# Mutating a minibinder against a tetratricopeptide repeat protein

The target was a tetratricopeptide repeat protein from Cytophagales.

Target sequence: MSMKHLDRVKELLNYIEKEPENPFNLYALALEYQYQDKEKASFYFNKLLTEHKDYLATYYHAALFFANEEKLQKADKIFSDGIELAKAQNNLHAKKELENAYLNFQFEND

Starting binder: MSLKEEIRKLLESFPDEESLKKDSMKFLMAFLRAIGEGKLPGGMSWAEADKFYLLFLDTYDEVADERE

Predicted starting complex, target first:
Amino acid sequence: MSMKHLDRVKELLNYIEKEPENPFNLYALALEYQYQDKEKASFYFNKLLTEHKDYLATYYHAALFFANEEKLQKADKIFSDGIELAKAQNNLHAKKELENAYLNFQFEND
Amino acid sequence: MSLKEEIRKLLESFPDEESLKKDSMKFLMAFLRAIGEGKLPGGMSWAEADKFYLLFLDTYDEVADERE
Repeated sequence: MSMKHLDRVKELLNYIEKEPENPFNLYALALEYQYQDKEKASFYFNKLLTEHKDYLATYYHAALFFANEEKLQKADKIFSDGIELAKAQNNLHAKKELENAYLNFQFEND
Repeated sequence: MSLKEEIRKLLESFPDEESLKKDSMKFLMAFLRAIGEGKLPGGMSWAEADKFYLLFLDTYDEVADERE
């Protein structure tokens, strides 16, 4: 019997529910919902962006998510903020990845 | 060996449905944590990690269906 995507999400949520305010858990929830419940994904991405501003991986995934939702000004700000954070953290690998994704975003939405 | 074949080999190593469900989720959680902490294996990009994640879930469904 195939395990439905929703059933996989429920099992993942049970595993990570022990620390519900941990930014990793919020990040995992946002990733799990981004393909099946965009309102819940938006909620968790926004919670990360407001309450866990130093969780760097948020910026890559949230910018792409909101760009796909046609919220282009929000996506642009998230890309910009993420690049500044990667620079502040001296994380050159992440900074380059965010810059590449941002350039592609700008080219596609000139 | 393709990335999908590597994932299938891993999932098929779990001896029963309980271990497939629980232990594969532990593996996926460790992978997601590495993505979130920027400690991606082999210098993997976030774009590559996203492709792996989706392929893992698809392959999981195939293996789980075959065991029924």

All structures and outcomes here are model predictions, untested by experiment.

## Step 1: E68->Q

E68, at the binder's C-terminus, had no lasting contact with the target. E68->Q left an about equally good binder in the prediction, and the starting design remained the incumbent, the best so far. Glutamine found no partner either, so this charge probably mattered little.

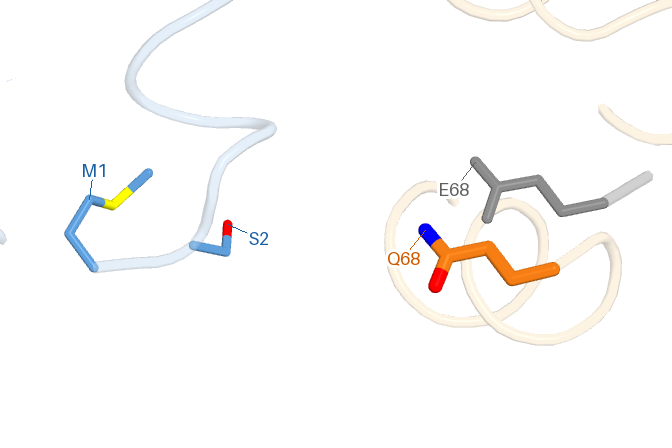
E68->Q with target M1 and S2, showing the old side chain in gray, the new one in orange and target residues in blue. In every panel, a dashed line is a polar contact in that particular model; a bond that most other predictions lack is treated as absent in the text.

## Step 2: W46->V

W46, in the binder's third helix, lay against target A57, Y60, H61, A94, E97 and L98, with a backbone hydrogen bond to E97. Per the model, W46->V probably impaired recognition of the target, and it was dropped. The variant could not be placed reliably. A small, beta-branched valine presumably covered too little of the surface beneath the indole.

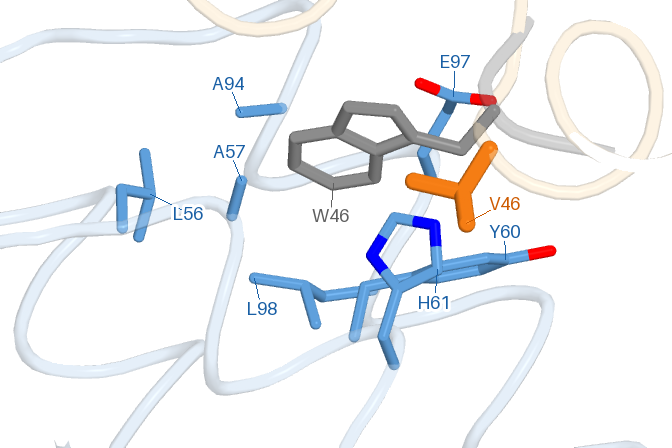
W46->V laid onto the incumbent's pose, with target L56, A57, Y60, H61, A94, E97 and L98.

## Step 3: W46->E

This mutation put a carboxylate where the indole had met the target around Y60 and E97. The predicted complex was less tight than the incumbent's, and tryptophan stayed. No dependable binding geometry emerged, but glutamate would plausibly both lose nonpolar packing and repel target E97.

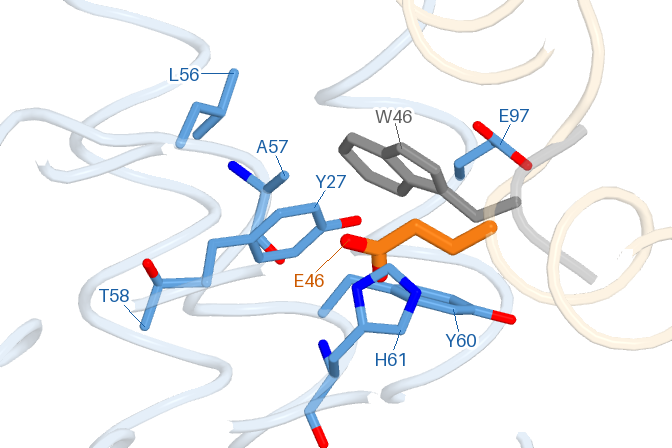
W46->E superimposed on the incumbent's pose, with target residues including A57, Y60, H61 and E97.

## Step 4: L32->F + G36->E + W46->N

In the binder's second helix, L32 rested on target F24, and G36 grazed Y27, Y55 and A57; W46 covered the patch around target Y60. With all three mutations present, the modelled hold loosened, and the set was discarded. The variant's placement was uncertain. Losing the aromatic ring at 46 may have sufficed, although the other mutations could have contributed.

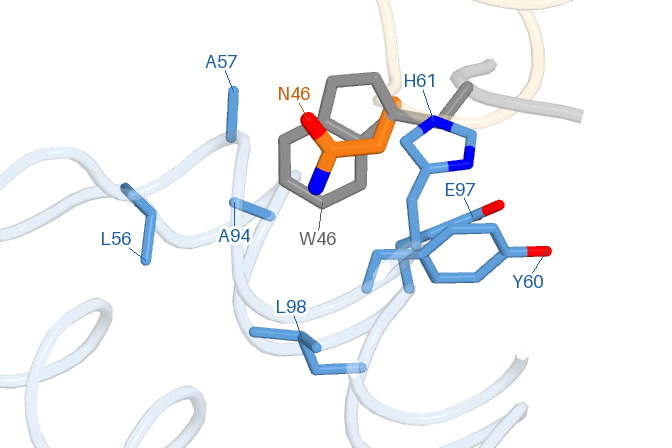
W46->N among target L56, A57, Y60, H61, A94, E97 and L98.

## Step 5: W46->L

Leucine offered an aliphatic substitute for the ring lying against target A57, Y60 and A94. W46->L left a weaker predicted binder and was not kept. No convincing complex was found. Hydrophobicity alone seemed insufficient, perhaps because a branched side chain lacks a broad, flat face.

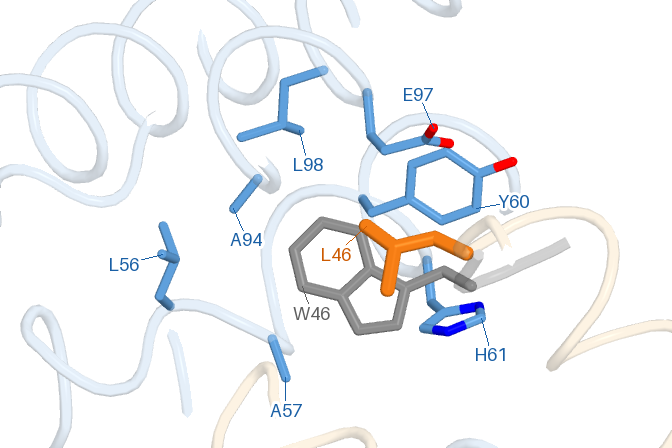
W46->L with target residues including A57, Y60, A94 and L98.

## Step 6: G43->H + S45->I + W46->V

Binder loop residues G43 and S45 brushed target H93 and E97, respectively, just ahead of W46 on its patch. The model suggested that these mutations together impaired recognition, so the incumbent stood. The new contacts could not be assigned. Since W46->V had been unfavorable alone, the loop mutations evidently failed to rescue it.

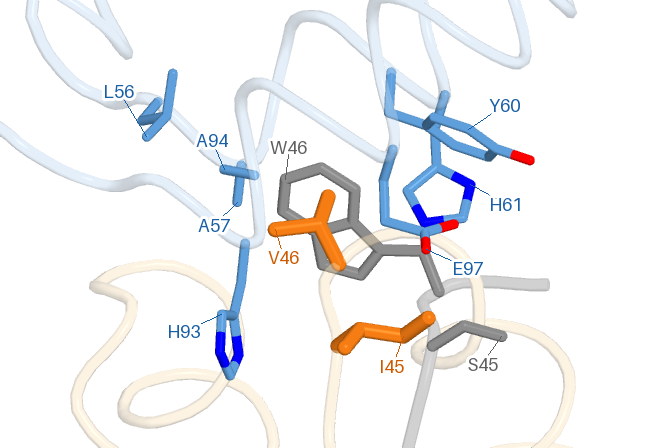
W46->V + S45->I with target residues including Y60, H93, A94 and E97.

## Step 7: L32->I + S45->F + A47->L

Binder L32 sat against target F24, while S45 lightly touched E97 and A47 skimmed Y60 and E97. The variant was predicted to bind less tightly than the incumbent and was set aside. Its position on the target was unclear even with W46 intact. Larger neighbors may have crowded the tryptophan, or isoleucine may have fitted poorly in the helix.

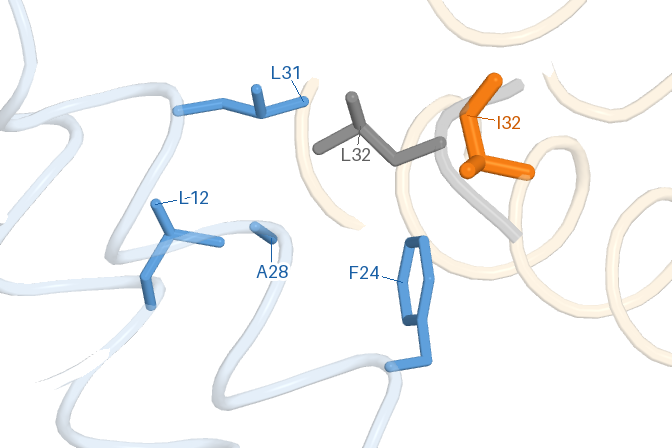
L32->I with target L12, F24, A28 and L31.

## Step 8: W46->R

A long, cationic side chain replaced the indole beside target Y60 and E97. With W46->R present, the computed grip slackened, and the mutation was rejected. There was no trustworthy pose to inspect. Arginine could in principle pair with E97, but apparently that was no substitute for aromatic packing.

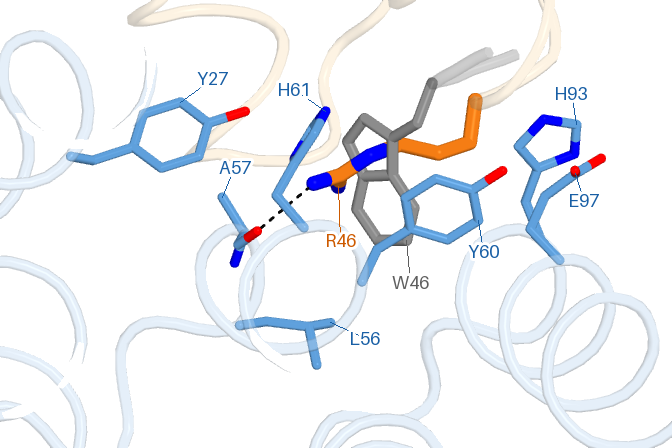
W46->R with target Y27, L56, A57, Y60, H61, H93 and E97.

## Step 9: D65->A

D65, late in the binder's third helix, made no persistent target contact. D65->A left the predicted binding about as good as before, and the incumbent was unchanged. Alanine did not engage the target either, which probably explained the indifference.

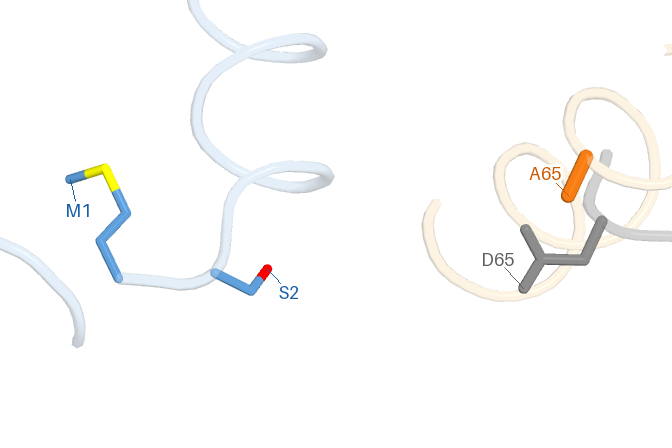
D65->A with target M1 and S2.

## Step 10: M25->F

M25, in the binder's second helix, only grazed target E11. Per the model, M25->F probably enhanced recognition, and the variant became the incumbent. F25 settled against target R8, E11 and Y15, although binder M29 lost its contact with F24. The rigid ring likely covered the tyrosine and the aliphatic stems of the charged residues better than flexible methionine had.

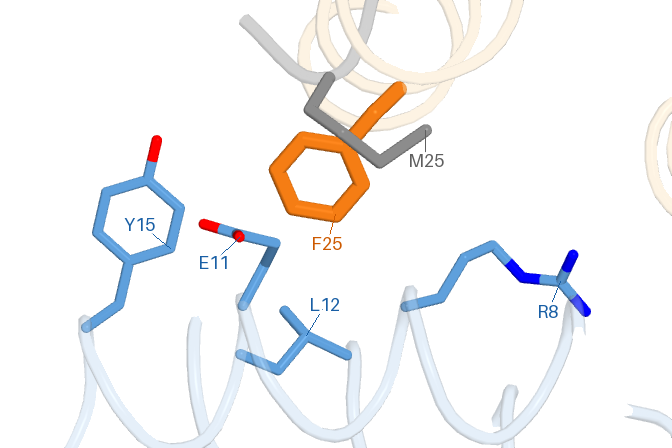
M25->F with target R8, E11, L12 and Y15.

## Step 11: Y53->R

Y53, in the binder's third helix, leaned on target L31 and hydrogen-bonded to E32. The Y53->R complex was predicted to be tighter than the incumbent's, and the mutation was carried forward.

R53 kept the L31 contact but not the hydrogen bond. Elsewhere, binder M29 regained target F24, and binder D50 lost its hydrogen bond to H61. These contacts did not readily explain the gain. A positive charge near target E32 may have helped, though no salt bridge appeared.

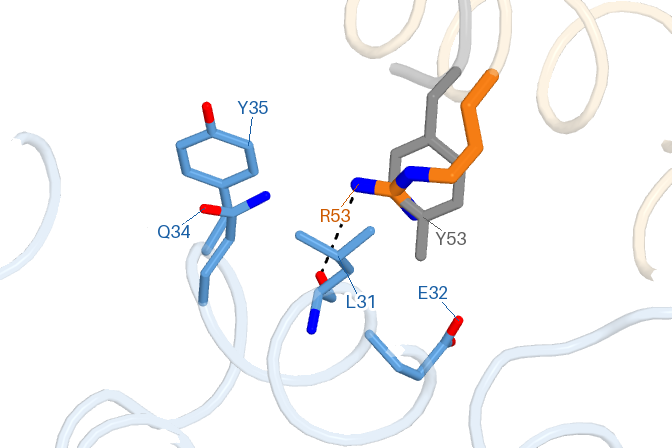
Y53->R with target L31, E32, Q34 and Y35.

## Step 12: G36->A + S45->T + D50->N

All three binder residues made only glancing contacts: G36 with target Y27, Y55 and A57, S45 with H93 and E97, and D50 with Q34, Y35 and H61. With these mutations in place, the predicted hold tightened greatly, giving a new incumbent.

A36 now rested on target Y27, T45 on E97 and N50 on H61. Binder E37 also gained packing and a hydrogen bond with target Y55. The added methyl groups may have filled small gaps, alanine may have steadied the helix, and a neutral amide may have been easier to bury than a carboxylate. No mutation could be credited individually.

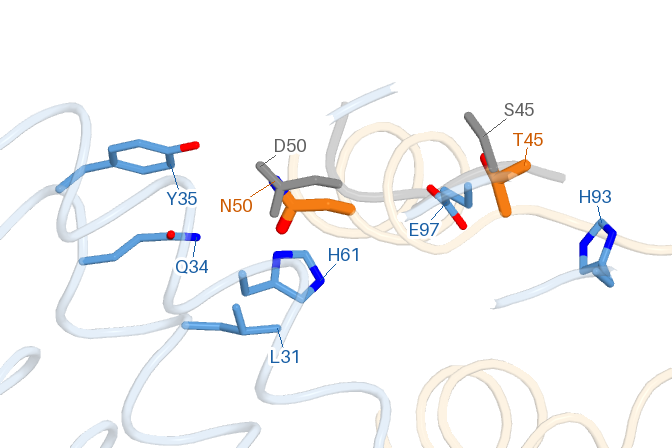
D50->N + S45->T with target L31, Q34, Y35, H61, H93 and E97.

## Step 13: I35->V + M44->A + W46->F

In the incumbent, I35 had no stable target contact and M44 brushed target H93. W46 lay against L56, A57, Y60, A94, E97 and L98. The combination left a stronger predicted binder, which took over as incumbent.

Neither V35 nor A44 engaged the target consistently. F46 gave up target L56 and L98 but kept the rest, including the backbone hydrogen bond to E97. Unlike the earlier replacements, phenylalanine preserved an aromatic face, probably the feature this patch required. The gain itself could have come from any of the three mutations.

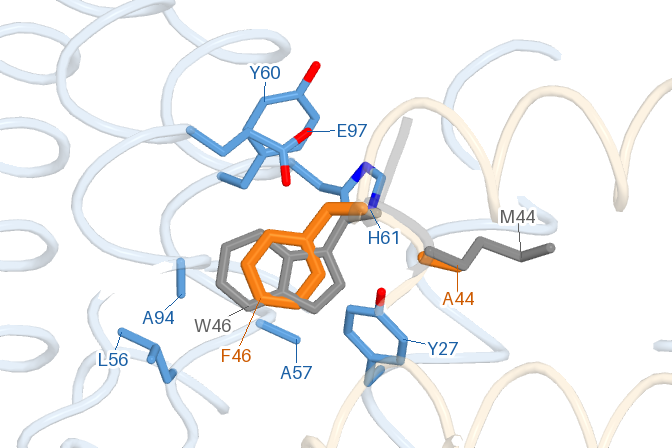
W46->F + M44->A with target residues including A57, Y60, A94 and E97.

## Step 14: A34->S + T45->S + F46->W

Binder A34 had no regular partner, T45 lay on target E97, and F46 covered A57, Y60, A94 and E97. According to the model, this set probably impaired recognition, and it was not adopted.

W46 recovered target L56 and L98, S45 only skimmed E97, and S34 stayed out of contact. Wider coverage at 46 thus did not guarantee a better design. Losing the threonine methyl, or serine's lower helix propensity at 34, may have contributed, but the effects were not separated.

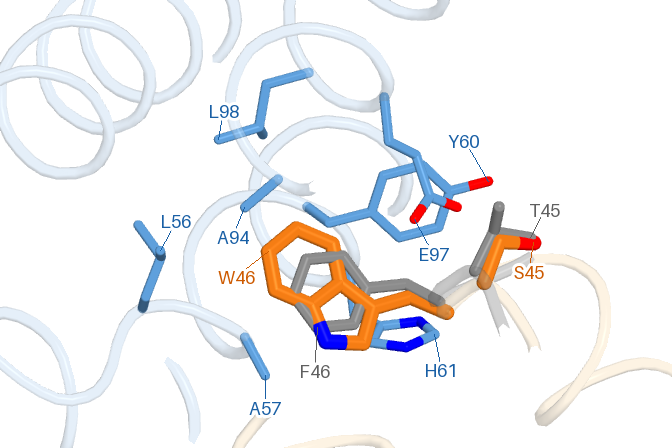
F46->W + T45->S with target L56, A57, Y60, H61, A94, E97 and L98.

## Step 15: T45->I + A47->W + R53->K

Binder T45 contacted target E97, A47 sat against Y60 with a backbone hydrogen bond to E97, and R53 lay on L31. The variant was computed to bind far less tightly than the incumbent and was discarded. It had no reliable docking arrangement. Tryptophan in the space of an alanine was a plausible source of clashes, though the other mutations could not be cleared.

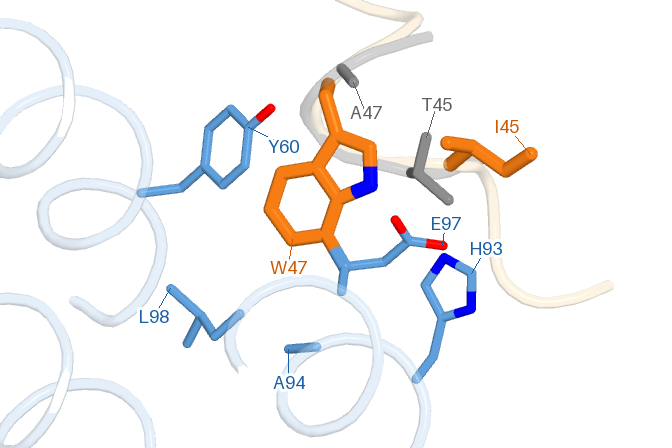
A47->W + T45->I with target Y60, H93, A94, E97 and L98.

## Step 16: D65->Q

By now, binder D65 formed a salt bridge with target K4. With D65->Q present, the predicted hold stayed about the same, and the incumbent was retained. Q65 made no lasting contact, suggesting that the bridge had been worth little, as is common for exposed ion pairs.

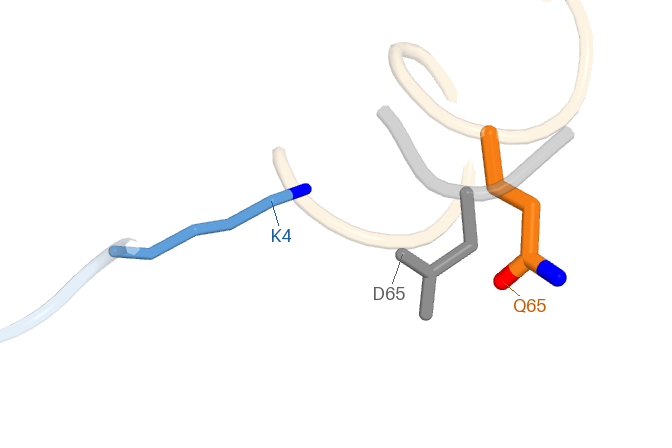
D65->Q with target K4.

## The resulting design and what the target wanted

The best design came from step 13 and was predicted to be far better than the start. It carried M25->F + I35->V + G36->A + M44->A + S45->T + W46->F + D50->N + Y53->R.

Final binder: MSLKEEIRKLLESFPDEESLKKDSFKFLMAFLRAVAEGKLPGGATFAEANKFRLLFLDTYDEVADERE

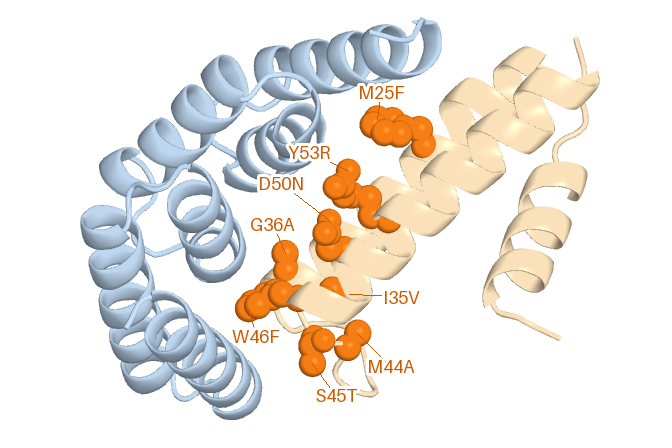
The final complex, with the target pale blue, the binder pale orange and side chains that differ from the start as orange spheres.

The predictions favored an aromatic residue at binder position 46, facing target A57, Y60, A94 and E97, with backbone hydrogen bonds linking positions 46 and 47 to E97. Single mutations also supported phenylalanine at 25, finally against target R8, E11 and L12, and arginine at 53, against L31. Modest side chains were favored as a group: A36 on target Y27, T45 on E97 and neutral N50 on H61.

Unchanged binder residues carried much of the remaining interface: M29, L32 and R33 around target F24, E37 on Y55, L54 on Y35 and L57 on R8. The charges at binder positions 65 and 68 appeared dispensable. The predictions argued against aliphatic or charged replacements at 46 and, less certainly because those mutations came in combinations, against asparagine there or bulky hydrophobic residues at 45 and 47.